# Along a strand of ErpA: reading a nanobody interface swap by swap

A leucine on a strand of the bacterial iron-sulfur cluster insertion protein ErpA lay at the center of this binding site, offering a nanobody both a greasy side chain and a backbone open to hydrogen bonding. Phenylalanines sat close by, and the strand led into a loop rich in aspartates. Every structure and binding outcome here was computed, and none was measured.

The target sequence: MGVTLTEKAAGEVKKIITDQSLPEGTVLRVGVQGGGCSGFSYSLNFDTDTSDKDRVVEVHGVKMAVEKKFDPYLDGTVLDFYDGLEKRGFVFNNPNVAKSCGCGSSFQV

The starting nanobody: EVQLVESGGGLVKPGGSLRLSCAASGFSLFRLSLAWFRQAPGKEREFVSKIDALVEMYYADSVKGRFTISRDNAKNSLYLQMNSLRAEDTAVYYCARMRNKYEDGPDIWGQGTLVTVSS

Here is the predicted structure of the unmutated complex.
């Protein structure tokens, strides 16, 4: 299933792409890296190329690339945009793992 | 040619503040994850802070609440505001580009700027 994003999150991503005048074919590259405050963190970059190592999807007009090796960690994850009293920004909702702290998403094995 | 150039290091007393800058040339900072690392004498280079392409910010536990990462898209520059500095914050601070496409870790490092916290 891979990673997806809500219409609200896609709107914010498109706004960033437009404001920064990024080229056609820009993808949002989503990954996972170790370290950070809680064990691992999500990696987010804008990129213009993909390969057969990537799963590429378009959701709400945003092209996303996720390296296939991250499927076990990210499958079913939704990138949302939260505009609440305690937090404003992008948030990952990942149903596959136990969650912990509120600064982002982190888990322990 | 792509470059990262740090500045703003210096000598400061415990409890003081410094703001580090990292100017990028040859690429746009706001497309990529960018990070600060530091290396104290005799120690390994360690992660300090990261800001990603969607402006989400991450901090090492040792600096959380005292350091703030930010960037200025118009100036193509990354910043690290360091408050409540302690002796253990003494290190060479490096700006790094985290273009992590299939490989871990930074692909470009700055030259570093020395921060000394001493009474």
């Amino acid at each position: 299933m891979g990673v997806t994003l809500t219409e609200k999150a896609a709107g914010e991503v498109k706004k960033i792409i437009t404001d920064q005048s990024l080229p056609e074919g820009t993808v949002l590259r989503v990954g996972v890296q170790g370290g950070g405050c809680s064990g691992f963190s999500y990696s987010l970059n804008f990129d213009t190329d993909t390969s057969d190592k990537d799963r590429v999807v378009e959701v709400h007009g945003v092209k996303m690339a996720v390296e296939k090796k991250f499927d076990p960690y990210l499958d079913g994850t939704v990138l949302d945009f939260y505009d609440g009293l305690e937090k404003r920004g992008f948030v990952f909702n990942n149903p596959n793992v136990a969650k912990s702290c509120g600064c982002g998403s982190s888990f322990q094995v | 040619e792509v470059q990262l150039v740090e500045s703003g290091g210096g000598l400061v007393k415990p409890g003081g503040s410094l703001r580090l800058s990292c100017a990028a040339s040859g690429f746009s900072l706001f497309r990529l994850s960018l990070a600060w690392f530091r290396q104290a004498p005799g120690k390994e280079r360690e992660f300090v802070s990261k800001i990603d392409a969607l402006v989400e910010m991450y901090y090492a536990d040792s600096v959380k609440g005292r350091f703030t990462i930010s960037r200025d898209n118009a100036k193509n520059s990354l910043y690290l505001q360091m408050n409540s500095l302690r002796a253990e914050d003494t290190a060479v601070y490096y700006c790094a580009r985290m273009r992590n496409k299939y490989e871990d870790g930074p692909d470009i490092w700055g030259q570093g700027t020395l921060v000394t916290v001493s009474s």

Residues are numbered sequentially along each chain, without an antibody numbering scheme. Each step made swaps in the working design, the best variant up to that point, and was compared with it.

## The central strand and its flanks

Step 1 combined S33->H in CDR1, the first binding loop, with D52->M in CDR2. The binder's S33 had hydrogen-bonded to the backbone of target L44 and, through its own backbone, to target N45, while D52 rested against that same L44. With both swaps, predicted affinity fell sharply. The variant had no reliable pose, so its contacts could not be read. Larger side chains may have crowded the close approach to the strand.

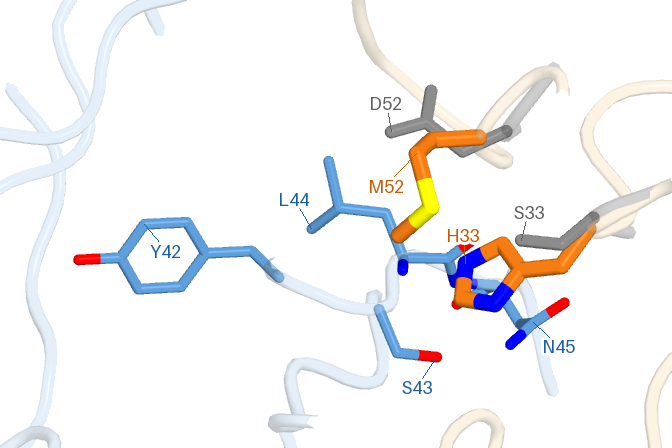
S33->H and D52->M laid onto the earlier pose, with old side chains gray, new ones orange, and target Y42, S43, L44 and N45 blue. In every panel, a dashed line is a polar contact in that particular model; the text follows the consensus of the predictions, so the two can differ.

Step 2 made R31->I in CDR1 and N100->Q in CDR3. R31 had leaned on target L22 and P23 and paired backbones with target F46, whereas N100 only grazed target Q33 and N45. The model's output was impaired binding. Placement of this variant was uncertain. Isoleucine branches close to the backbone and might have disturbed the pairing, though the longer glutamine could also have contributed.

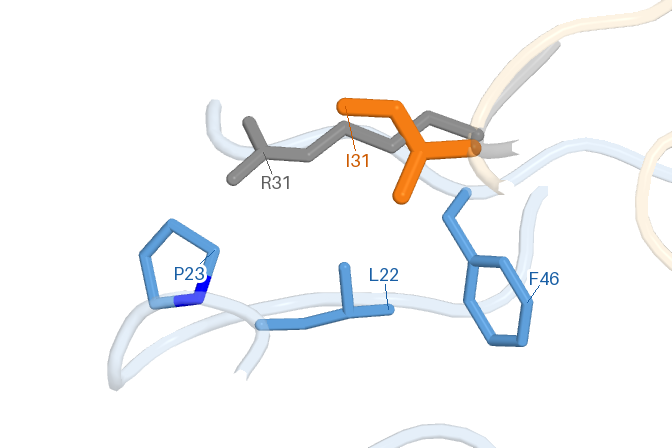
R31->I beside target L22, P23 and F46.

Step 3 tried R31->M at that same CDR1 contact, together with L54->I in CDR2. L54 had nestled in a hydrophobic patch formed by target V13, L28, L44, F46 and F90. Once these were in the sequence, expected affinity was lower, and no dependable pose emerged. Isoleucine is as greasy as leucine, so any cost there probably came from shape, but the loss of arginine was an equally possible cause.

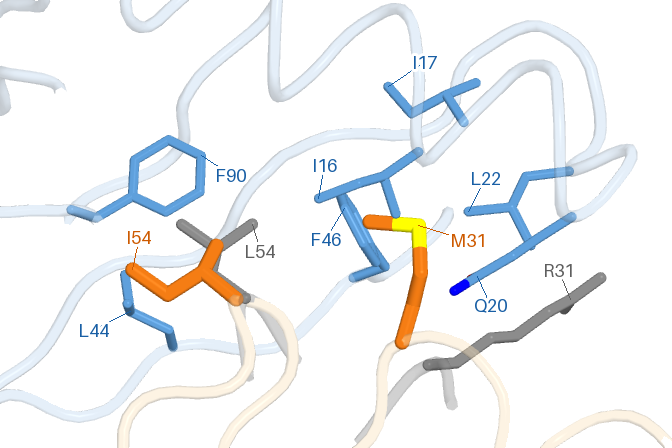
L54->I and R31->M superimposed on the earlier pose, near target I16, L22, L44, F46 and F90.

## The acidic loop and its neighbors

Step 4 paired A53->F in CDR2 with Y102->Q in CDR3. A53 had bonded backbone to backbone with target L44 and lain against N45 and F46. Y102 had hydrogen-bonded to target S51 and D54 while contacting K53 and E67. Carrying this pair, the binder was predicted to lose a great deal of affinity. Its new contacts were unresolved. A phenyl ring may not have fitted in alanine's place, and glutamine lacked tyrosine's broad face.

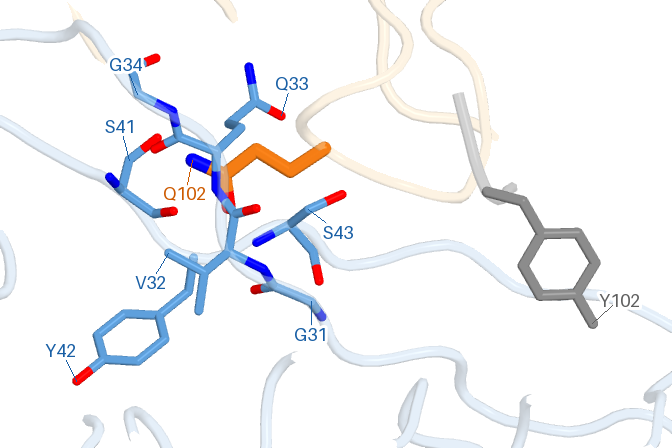
Y102->Q in the variant laid onto the earlier pose, with target Q33, S41, Y42 and S43.

Step 5 brought in L54->N and Y102->D, changing the binder's contacts with both the hydrophobic patch and the region around target D54. Modelling returned severely impaired binding, without a trustworthy pose. Plausibly, asparagine was too polar for the patch, and aspartate was repelled by target D54 and E67.

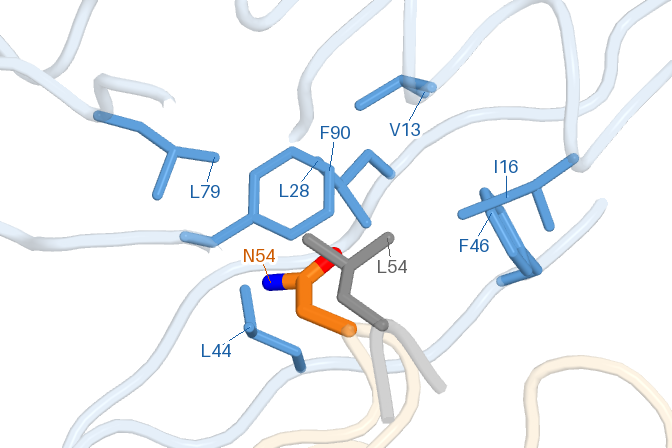
L54->N overlaid on the earlier pose among target V13, L28, L44, F46 and F90.

Step 6 replaced two lysines, through K50->L in CDR2 and K101->E in CDR3. K50 had hydrogen-bonded to target Q33. K101 had lain along target R29 and formed salt bridges with target D47 and D49. With these in place, computed affinity was much lower, and the binder could not be placed with confidence. Putting a negative charge beside the aspartates was a likely cause, although leucine also gave up a polar contact.

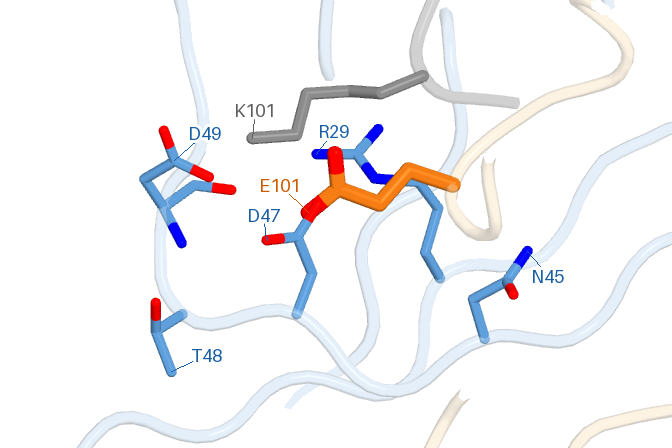
K101->E on the earlier pose, beside target R29, D47 and D49.

Step 7 introduced S33->W and K101->Y, replacing the serine bonded to the target's strand and the lysine bridging its aspartates. For a binder carrying both, predicted affinity dropped steeply. No clear pose was available to explain it. Tryptophan, like histidine before it, may have been too large at binder position 33, and tyrosine could not supply lysine's charge.

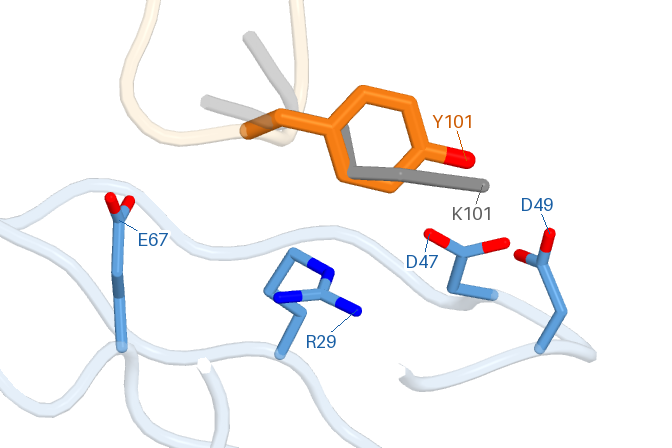
K101->Y superimposed on the earlier pose, with target R29, D47, D49 and E67.

Step 8 made M98->T and Y102->S, both in CDR3. M98 had only brushed target Q33 and N45, while Y102 spanned target S51, K53, D54 and E67. The model reported weaker binding and left the geometry uncertain. Serine kept a hydroxyl but lacked the ring that carried it out to the target. Every replacement of Y102 so far had removed that ring, which suggested a shared cause, although each came with a second swap.

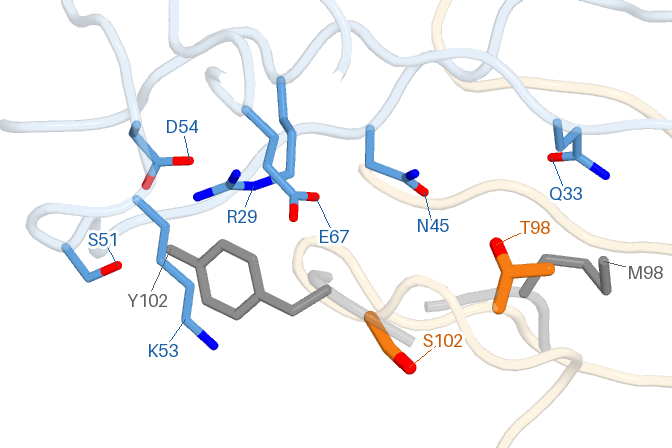
Y102->S and M98->T laid onto the earlier pose, near target Q33, N45, S51, D54 and E67.

## The rim of the site

Step 9 combined F30->Q in CDR1 with K50->Y in CDR2. F30 had rested on target Q20, and K50 had bonded to target Q33. Once both were present, expected affinity was far lower. The pose was too doubtful to interpret. Losing the ring at binder position 30 or forcing a rigid one into position 50 might each have been responsible.

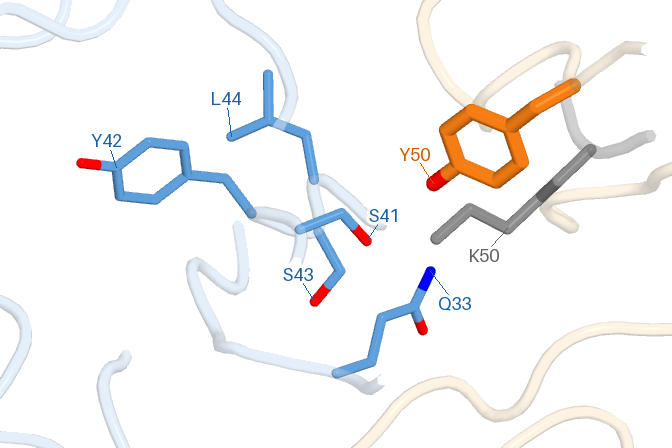
K50->Y with target Q33, S41, Y42, S43 and L44.

Step 10 combined F30->W with Y58->I in CDR2. The old rings had touched target Q20 and S41, respectively. With these swaps, predicted affinity rose, and the variant became the working design.

W30 now lay against target L22, and I58 reached target S105 as well as S41. Elsewhere, binder R31 gained contact with target F46, binder E56 hydrogen-bonded to target S105, and the backbone of binder R99 bonded to target Q33. Binder L54 lost touch with target L28. The spread of changes suggested a small reseating of the nanobody, for which neither swap could take sole credit.

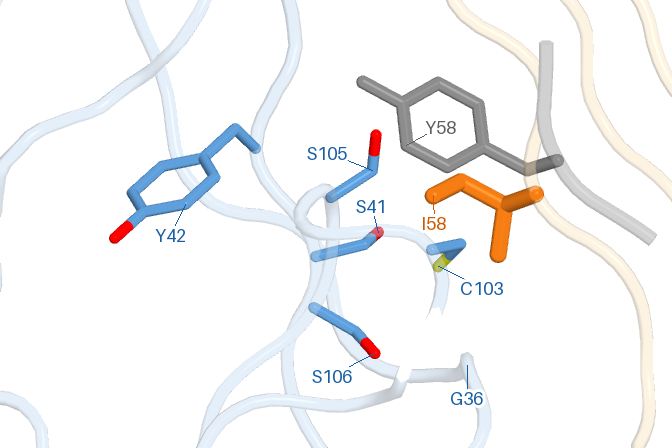
Y58->I near target G36, S41, Y42 and S105.

Step 11 made L32->T in CDR1 and N100->Y in CDR3. L32 had scarcely met target N45, while N100 by now hydrogen-bonded to target D47. The modelled result was greatly impaired binding, with no settled pose. Tyrosine may have been too bulky for asparagine's polar niche, or threonine may have altered the shape of CDR1.

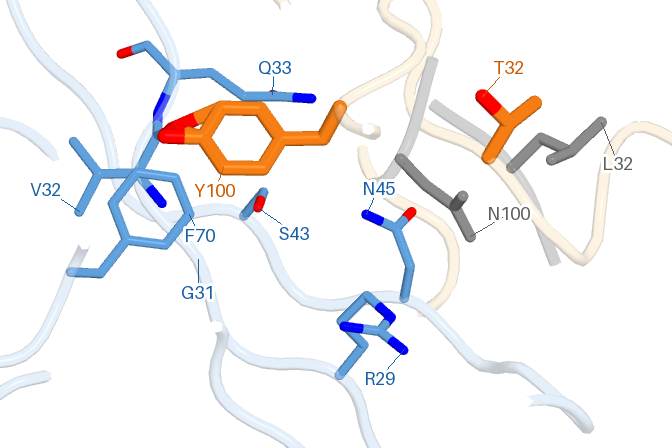
N100->Y and L32->T with target R29, Q33, S43 and N45.

Step 12 tried W30->Y and D52->L. W30 had leaned on target L22, and D52 had touched target S43 and hydrogen-bonded to the backbone of L44. After these swaps, computed affinity was much lower. Contacts could not be assigned, but leucine, like methionine in step 1, offered no comparable polar group beside the strand. The smaller ring at binder position 30 may have added to the cost.

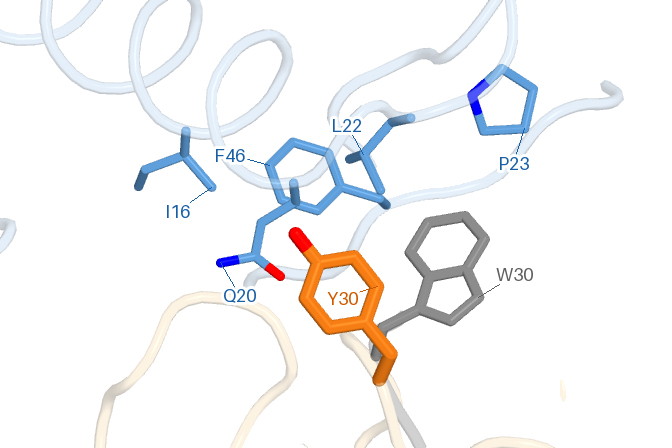
W30->Y overlaid on the earlier pose, beside target I16, Q20, L22, P23 and F46.

## Around the target's L44 and F46

Step 13 changed CDR2 with L54->T and E56->Q. L54 had been touching target I16, L44, F46 and F90, and E56 had bonded to target S105. A binder carrying both was predicted to gain affinity, and both were carried forward.

T54 kept the same hydrophobic neighbors and hydrogen-bonded to the backbone of target L44 through its hydroxyl and its own backbone. Q56 only skimmed target L44, F90 and S105. Binder W30 picked up target T48, binder D52 met target L44, and binder R31 paired backbones with target F46. Closer bonding along the strand may have helped, as might removing glutamate's charge.

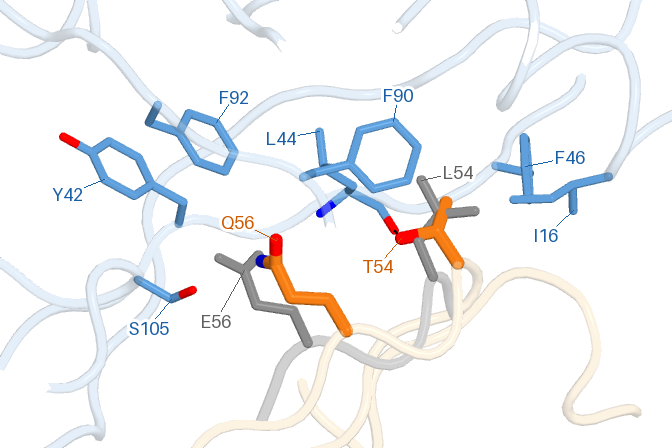
L54->T and E56->Q among target I16, L44, F46, F90 and S105.

Step 14 changed CDR3 with N100->W and Y102->D. N100 had hydrogen-bonded to target N45, D47 and the backbone of F46. Y102 still lay by target S51 and D54, with its backbone also bonded to target E67 and K69. The model's verdict was heavily impaired binding, and it gave no reliable arrangement. Tryptophan probably could not reproduce asparagine's compact network, while aspartate again brought negative charge toward an acidic surface.

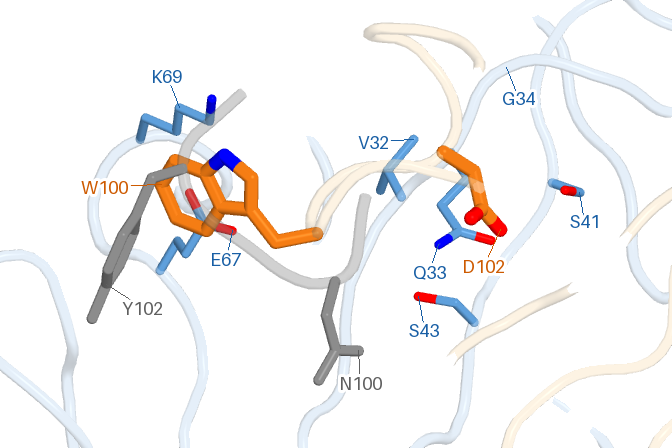
N100->W and Y102->D in the variant laid onto the earlier pose, with target Q33, S41, S43, E67 and K69.

Step 15 made L32->F and T54->L. L32 had grazed target N45, and T54 had occupied the hydrophobic patch while bonding to target L44. Once these were in the sequence, predicted affinity was higher, and this became the working design.

F32 still hardly touched the target, so its contacts explained little. L54 gave up the hydroxyl bond, kept the backbone pairing, and traded target I16 for L28. Binder A53 paired backbones with target L44, while binder W30 let go of target T48. Leucine may have filled the patch more fully, or phenylalanine may have braced CDR1. Since both directions of the leucine and threonine exchange appeared in improved variants, the partner swaps may have mattered more.

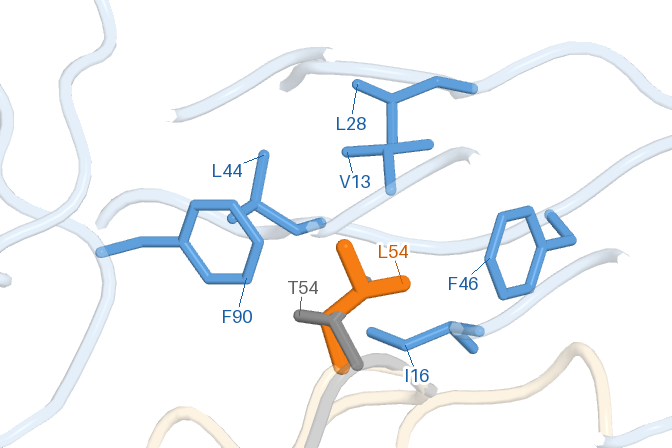
T54->L among target V13, I16, L28, L44, F46 and F90.

Step 16 paired R31->Y in CDR1 with R99->K in CDR3. R31 had lain against target F46, bonded to its backbone and formed a salt bridge with target D47. R99 had only brushed target Q33. With this pair, predicted affinity held about steady, and the working design stayed as it was.

Y31 spread over target F46, D47 and T48, while K99 made no lasting contact. Binder W30 left target P23 for I16 and Q20 and took over the backbone pairing with F46. Binder K50 lost its bond to the backbone of target Y42, and binder N100 no longer pressed against target N45. The gains and losses apparently balanced.

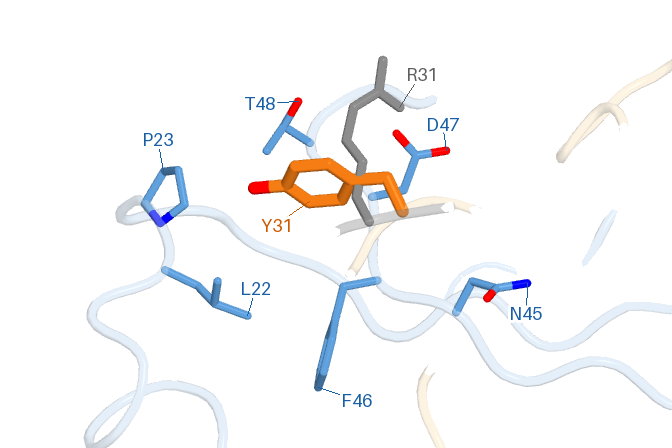
R31->Y beside target L22, P23, F46, D47 and T48.

## What ErpA wants from a binder

The best design overall came from step 15, with predicted binding far better than the start's. It differed from the start by F30->W, L32->F, E56->Q and Y58->I.

Its sequence: EVQLVESGGGLVKPGGSLRLSCAASGFSLWRFSLAWFRQAPGKEREFVSKIDALVQMIYADSVKGRFTISRDNAKNSLYLQMNSLRAEDTAVYYCARMRNKYEDGPDIWGQGTLVTVSS

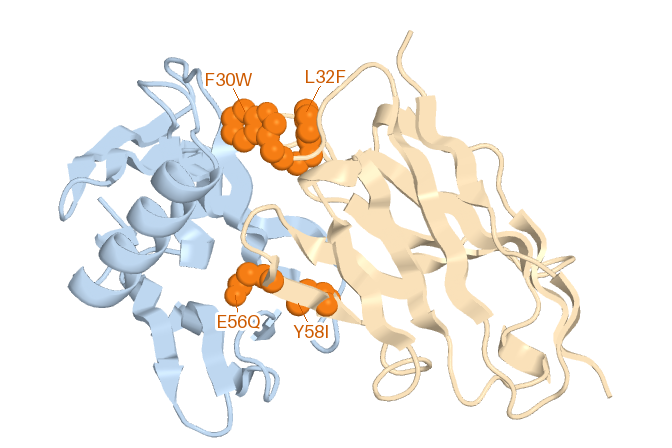
The whole final complex, with ErpA pale blue, the nanobody pale orange, and side chains that differ from the start as orange spheres.

Because swaps came in pairs, preferences at single positions remained inferences. The predictions favored a binder that hugged the target strand from L44 to F46, using small S33 and A53 and polar D52 and N100, with K50 bonding to target Q33 nearby. Binder position 54 filled the hydrophobic patch, where leucine and threonine both served, while variants with isoleucine or asparagine fared worse.

On the acidic side, the predictions favored a positive K101 facing target D47 and D49, and the ring and hydroxyl of Y102 reaching target S51 and D54. The periphery was more accommodating: the preferred binder had aromatic W30 and F32, neutral Q56 and aliphatic I58, and position 31 accepted arginine or tyrosine.

The changes to avoid, by these predictions, were bulky rings at binder positions 33, 53 and 100, greasy replacements for K50 or D52, loss of the Y102 ring, and negative charge at binder positions 101 and 102.